Sequence changes in a nanobody against a DUF5659 protein

The target is a DUF5659 domain-containing protein from the Parcubacteria group.

Target sequence: MDKNKYFRTANFYAACYLFSRGLELVGINKDNPQKCEFVFIDIPEREILLAAFNFGKENSPEMMVDFRKAVLAIRTLKDKLYQP

Starting nanobody, numbered sequentially rather than by an antibody scheme: QVQLVETGGGLVQAGGSLRLSCVASGGTSGIYAVGWFRQAPGKERDFVAGIALRSGILYYQDSVKGRFTISRDNAKNTVYLQMNSLKPEDTAVYYCKANYYETRGVIVEREVWGRGTLVTVSS

This is the structural model for those sequences.
């Protein structure tokens, strides 16, 4: 049934960026509570997006996200981090 | 476990040049991106230059574009930052960062920082 590939990142702001760009967050792995991992459905553009997050210039097209999506990402991911 | 060591920092007069090296060791096959960052006293750590290793795309902060060049030597697992036409405002501790994958049934994205190397540019 589930044939999706997944990837994980422990970087909160990278996860917010990916969520804002439309990647599907499937959960948070909390096996190590000091290094929670955000779990996404993988897409072919993962590496390009992660490079843009890490190195992209301010105001470049690859860094642009809808501000409302960014706010939603931060709230959603923080809420999920602090759920039992 | 990927580890990074920066070398090549030092004291140089304005207008001078330095070449920084970031040597990676320990499971380096998963590294997909390497970047240089710098932190001046009392300031936040800022991006300087980066390279996406598979695509070869290079990234530069506007204030260093044309003066700094990032490059790599895959055989030595080394990324370089050639810094030309140095200015006193380039004075900072320079850090190398690598982003890499580990695979444990799924892809796990990780990052690691080096300890930094001091660059001082005098008038």
């Amino acid at each position: 049934m589930d044939k999706n590939k997944y990837f994980r990142t422990a970087n909160f702001y990278a996860a917010c960026y990916l969520f804002s760009r439309g990647l599907e967050l499937v959960g948070i792995n909390k096996d190590n509570p000091q290094k929670c991992e955000f779990v996404f459905i993988d897409i072919p553009e993962r590496e390009i997006l992660l490079a843009a997050f890490n190195f992209g210039k301010e105001n470049s097209p690859e860094m642009m996200v809808d501000f409302r999506k960014a706010v939603l990402a931060i709230r959603t991911l923080k809420d999920k981090l602090y759920q039992p | 476990q990927v580890q990074l060591v920066e070398t090549g920092g030092g004291l140089v007069q304005a207008g001078g040049s330095l070449r920084l090296s970031c040597v990676a060791s320990g499971g380096t096959s998963g590294i997909y991106a390497v970047g240089w960052f710098r932190q001046a006293p009392g300031k936040e750590r800022d991006f300087v230059a980066g390279i996406a290793l598979r695509s070869g795309i290079l990234y530069y902060q506007d204030s260093v574009k044309g003066r700094f060049t990032i490059s790599r030597d895959n055989a030595k697992n080394t990324v370089y930052l050639q810094m030309n036409s140095l200015k006193p405002e380039d004075t900072a501790v320079y850090y190398c960062k690598a982003n890499y994958y580990e695979t444990r049934g799924v892809i796990v994205e990780r990052e690691v920082w080096g300890r930094g190397t001091l660059v001082t540019v005098s008038s």

All structures and binding outcomes here are computed predictions, not measurements.

1. The first step is Y32N+Y59R+Y101W. In the starting nanobody, our first baseline, Tyr32 in CDR1 lies against target Glu47 and Leu50, Tyr59 in CDR2 rests on target Phe55, and Tyr101 in CDR3 hydrogen-bonds to target Arg46 and Glu47. The variant ranks far lower, with no reliable binding pose. Disturbing aromatic contacts in every loop at once is probably too much.

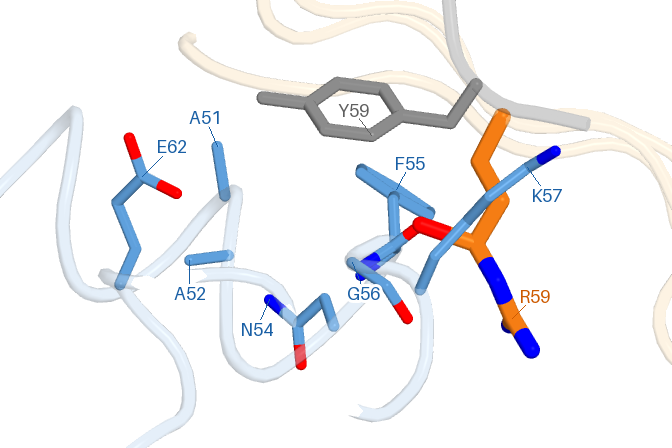
Y59R, with the old side chain gray, the new one orange, and target residues including Phe55, Lys57 and Glu62 blue. Here and below, any dashes link polar atoms that lie close in one sampled model; some don't hold up in repeat predictions, and the text doesn't count them.

2. A33D+I107L changes Ala33, which touches target Phe55, and Ile107, which contacts target Phe7 and Arg46 while pairing its backbone with Arg8. This is predicted to destabilize the complex severely. No trustworthy pose emerges, but a carboxylate beside the target's phenyl ring is a plausible cause.

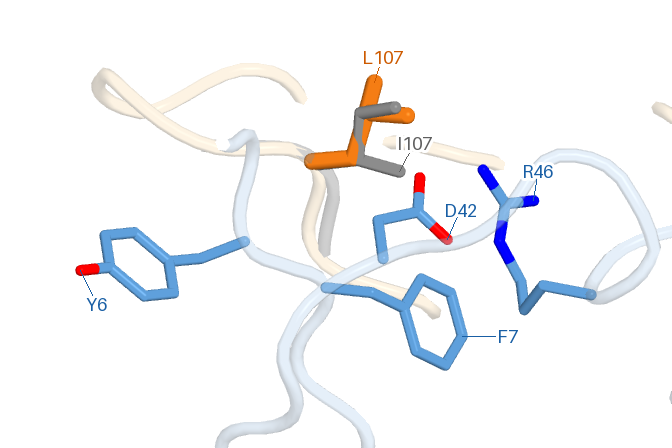
I107L beside target Tyr6, Phe7 and Arg46.

3. In V34P+Y101R+E111N, Tyr101 is replaced along with Val34 and Glu111, which only graze target Phe55 and Asn11, respectively. The result ranks far below the baseline and cannot be placed with confidence. Proline may distort the nanobody's strand, and the arginine could be repelled by target Arg46.

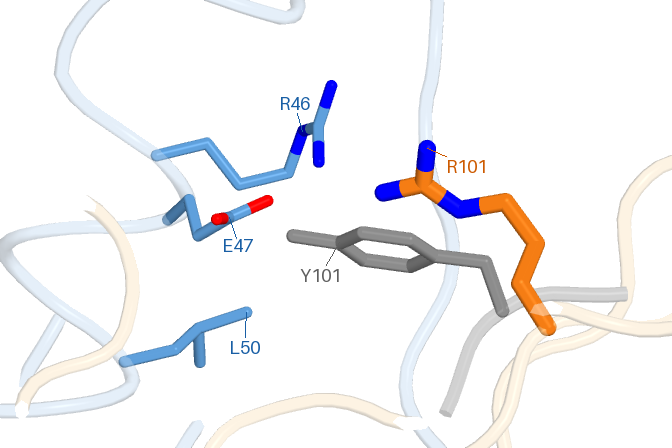
Y101R, laid onto the baseline pose, near target Arg46, Glu47 and Leu50.

4. I107L+E109D alters the CDR3 stretch running along a target strand, where both old residues make backbone hydrogen bonds with Arg8 and Glu109 also bonds to target Thr9. The pair is predicted to stabilize the complex and becomes the baseline. Both links to Arg8 survive, Leu107 adds a backbone bond to target Tyr6, and Asp109 sits against target Phe7 and Thr9. A snugger strand pairing may explain the gain, though neither replacement is isolated. Leucine is evidently tolerated, which points to Asp33 as the likelier problem in step 2.

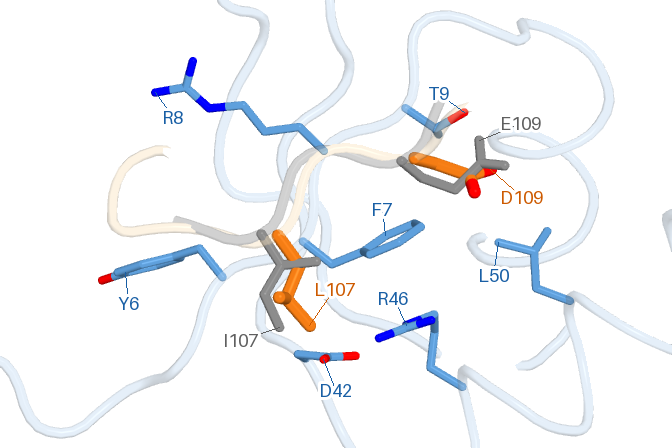
I107L+E109D along target Tyr6, Phe7, Arg8 and Thr9.

5. G35A+D109S+R110N replaces the new Asp109, together with Gly35, which brushes target Phe55, and Arg110, which lies near the like charge of target Lys35. The design ranks much lower and has no dependable pose. Any relief of repulsion seems outweighed, perhaps by loss of the aspartate or crowding at binder position 35.

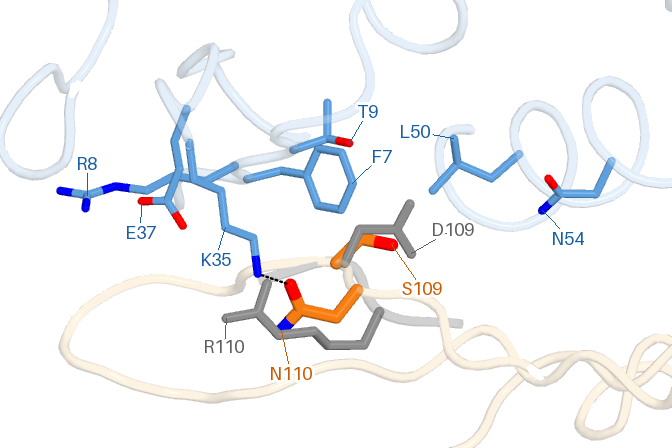
D109S+R110N with target Arg8, Thr9, Lys35 and Glu37.

6. Next is Y101F+R104G. Tyr101 lies against target Phe7, Arg46 and Glu47, hydrogen-bonding to the last two, while Arg104 makes no lasting contact. This variant ranks higher and is carried forward. Phe101 gives up the hydrogen bonds but keeps the packing and reaches target Leu50, and binder Tyr32 gains contact with target Leu50 and Ala51. The site appears to value the ring more than the hydroxyl, although Gly104, also without steady contact, could help through loop shape.

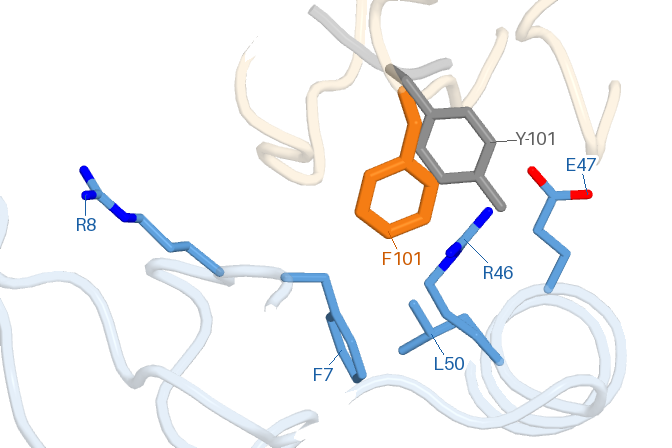
Y101F among target Phe7, Arg46, Glu47 and Leu50.

7. G35N+A52I+D109E enlarges Gly35 and Ala52, which lightly touch target Phe55 and Ala51, respectively, and lengthens Asp109 beside target Thr9. A large destabilization is predicted, and the pose is uncertain. The small residues may have little room to grow, which would also fit the alanine tried at binder position 35.

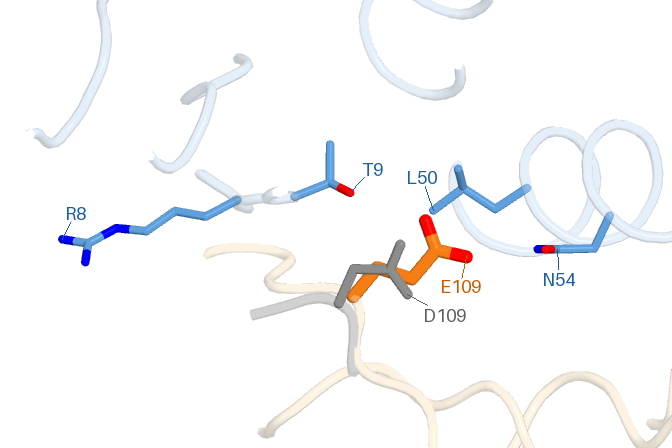
D109E, superimposed on the baseline pose, near target Arg8 and Thr9.

8. Y59T+V108R removes the tyrosine resting on target Phe55 and Gly56 and the valine resting on target Arg8. It ranks far lower. Thr59 contacts target Phe55 and Lys57, while Arg108 forms a salt bridge with target Glu37 but comes close to the positive Arg8. That repulsion, the lost ring, or both probably cost more than the bridge returns.

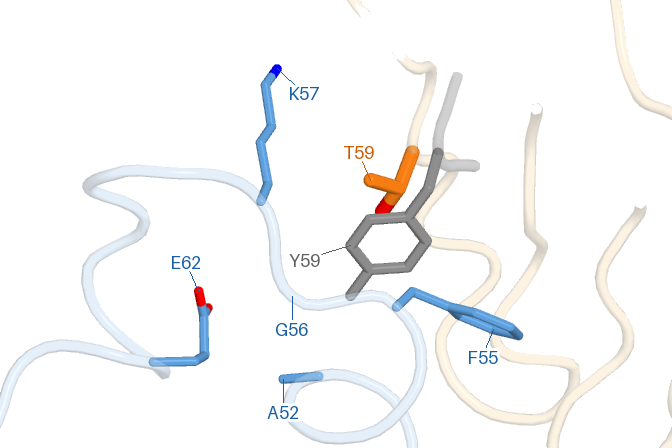
Y59T beside target Phe55, Gly56 and Lys57.

9. With I51V+Y59K, the same tyrosine changes alongside Ile51, a marginal neighbor of target Phe55. The replacements are predicted to destabilize the complex. Val51 stays marginal, and Lys59 keeps contact with Phe55 while forming a salt bridge to target Glu62. A charge pair here seems a poor substitute for a broad ring, though the valine may contribute.

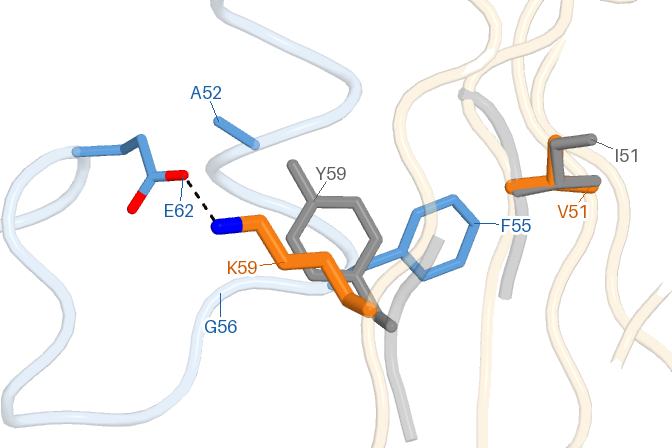
Y59K+I51V with target Ala52, Phe55 and Glu62.

10. V34Y+R54M involves Val34, at the fringe of target Phe55, and CDR2 Arg54, which forms a salt bridge with target Glu47. The variant ranks below the baseline. Tyr34 still hardly reaches the target, and Met54 settles against target Ile48. The new hydrophobic contact probably fails to repay the lost bridge.

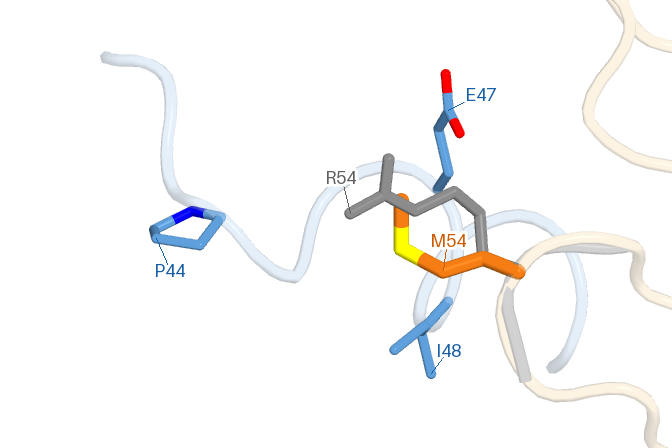
R54M near target Pro44, Glu47 and Ile48.

11. F101Y+L107T+D109E changes Phe101, which reaches target Leu50, Leu107 on target Phe7, and Asp109 on target Thr9. Together they are predicted to destabilize the complex greatly. Tyr101 regains its hydrogen bonds but loses Leu50, while Thr107 and Glu109 keep the backbone pairing with target Arg8. Binder Tyr32 and Ala33 also lose target Ala51, so poorer hydrophobic packing is a reasonable reading.

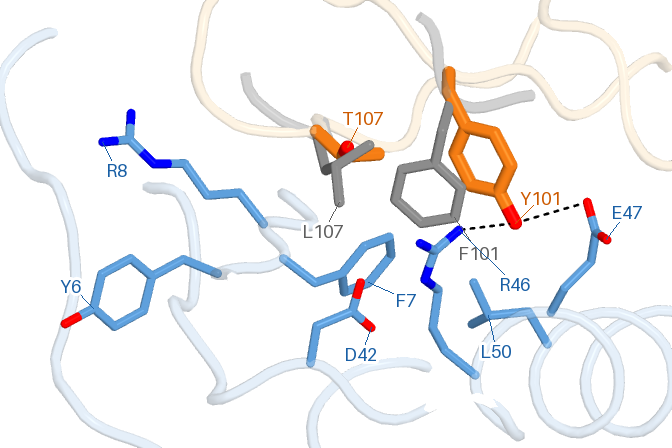
F101Y+L107T with target Phe7, Arg8, Arg46, Glu47 and Leu50.

12. V108Y+D109Q replaces the valine against target Arg8 and the aspartate bonded to target Arg8 and Thr9. This step ranks far lower, without a credible pose. Two larger side chains, along with a lost negative charge, may upset the strand pairing.

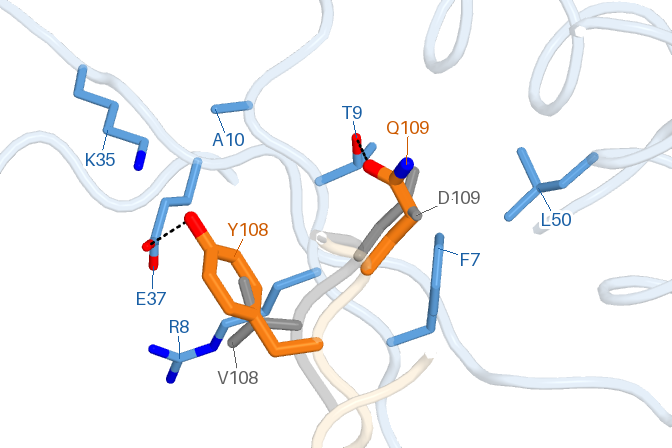
V108Y+D109Q near target Arg8, Thr9 and Glu37.

13. G30A+Y59F+V108Y covers Gly30, which skims target Glu47, Tyr59 on target Phe55 and Gly56, and Val108 on target Arg8. The prediction is a strongly destabilized complex. Phe59 nevertheless contacts target Ile48, Ala52 and Phe55, and Tyr108 contacts target Arg8 and Glu37, so the contacts explain little. Binder Asp109 does lose its hydrogen bond to Thr9, and Tyr108, shared with step 12, is a suspect.

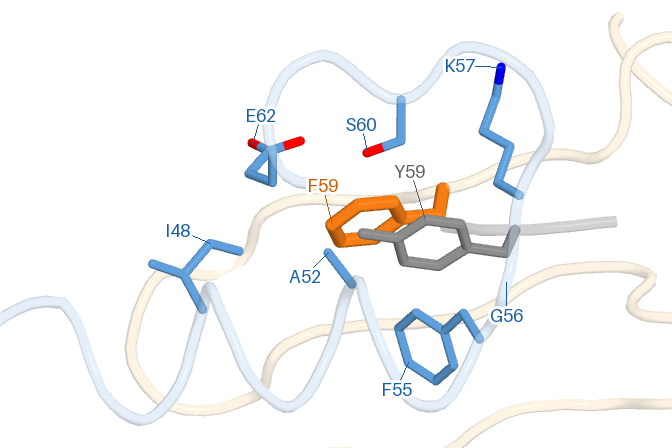
Y59F beside target Ile48, Ala52 and Phe55.

14. L107I+D109E restores the starting residues where Leu107 touches target Phe7 and Asp109 hydrogen-bonds to target Thr9. The reversal ranks lower, in agreement with step 4. Ile107 touches target Lys5 and Phe7, and the backbone pairing holds, but Glu109 lies against Thr9 without the hydrogen bond. Since glutamate makes that bond in other variants, the preference probably reflects a subtler difference in fit.

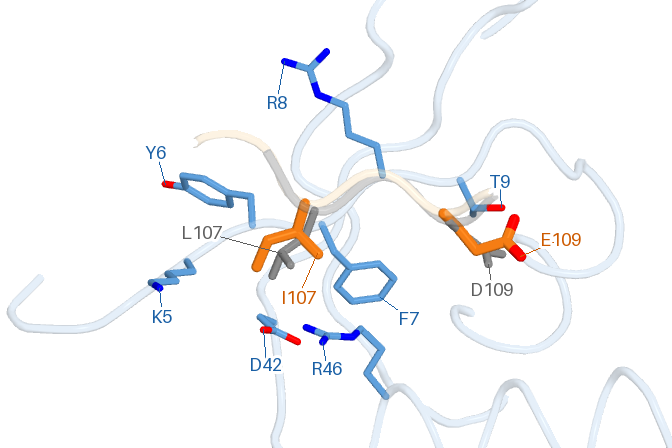
L107I+D109E along target Lys5, Phe7, Arg8 and Thr9.

15. Y32I+I51P exchanges Tyr32, which covers target Glu47, Leu50 and Ala51, and Ile51, which scarcely meets target Phe55. It ranks far beneath the baseline, and no pose is convincing. Either the missing ring or a proline within a nanobody strand could be responsible.

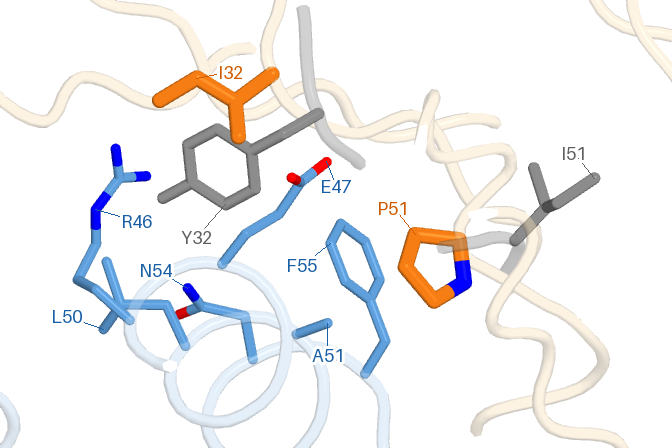
Y32I+I51P with target Glu47, Leu50, Ala51 and Phe55.

16. S55A+I57K+Y59W lies wholly in CDR2, where Ser55 and Ile57 have no steady target contact and Tyr59 rests on target Phe55 and Gly56. The combination is predicted to stabilize the complex and becomes the baseline. Trp59 spreads over target Ile48, Ala51, Ala52 and Phe55 and hydrogen-bonds to target Glu62. Binder Lys57 touches Ile48 and forms a salt bridge with the same glutamate, while binder Ala55 just grazes Ile48. Unlike step 9, this adds the charge pair while keeping a ring, which may be why it helps, though the credit cannot be divided.

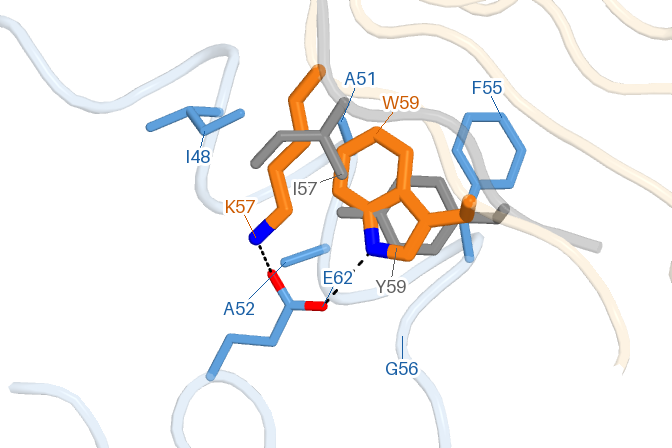
Y59W+I57K against target Ile48, Ala51, Ala52, Phe55 and Glu62.

The best design overall ranks far higher than the start and carries S55A+I57K+Y59W+Y101F+R104G+I107L+E109D, from steps 4, 6 and 16.

Final sequence: QVQLVETGGGLVQAGGSLRLSCVASGGTSGIYAVGWFRQAPGKERDFVAGIALRAGKLWYQDSVKGRFTISRDNAKNTVYLQMNSLKPEDTAVYYCKANYFETGGVLVDREVWGRGTLVTVSS

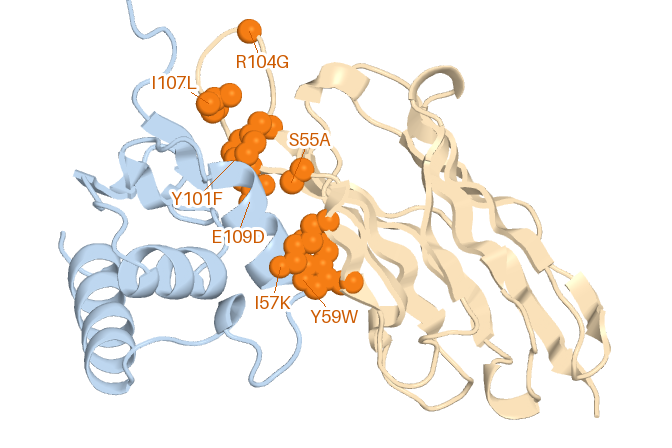
The whole final complex, with the target pale blue, the binder pale orange, and side chains that differ from the start as orange spheres.

The predictions favor a binder that covers the target's hydrophobic helical surface with aromatic rings. Binder Tyr32 and Phe101 share target Leu50, Trp59 spans target Ile48 to Phe55, and binder Ala33 and the framework's Phe37 and Phe47 also close around Phe55. Complementary charges border this patch: binder Arg54 meets target Glu47, binder Lys57 meets target Glu62, and binder Asp62 meets target Lys57. Along the target strand, the favored CDR3 pairs its backbone with Arg8, using leucine at 107 and the short aspartate at 109, with a compact valine between them and Arg110 reaching target Glu37.

The predictions disfavor trading the ring at binder position 59 for a small or charged side chain, bulk at 108, charge at 33, larger residues at 35, and proline at 34 or 51. Each of these was tried alongside other replacements, so each warning remains an inference.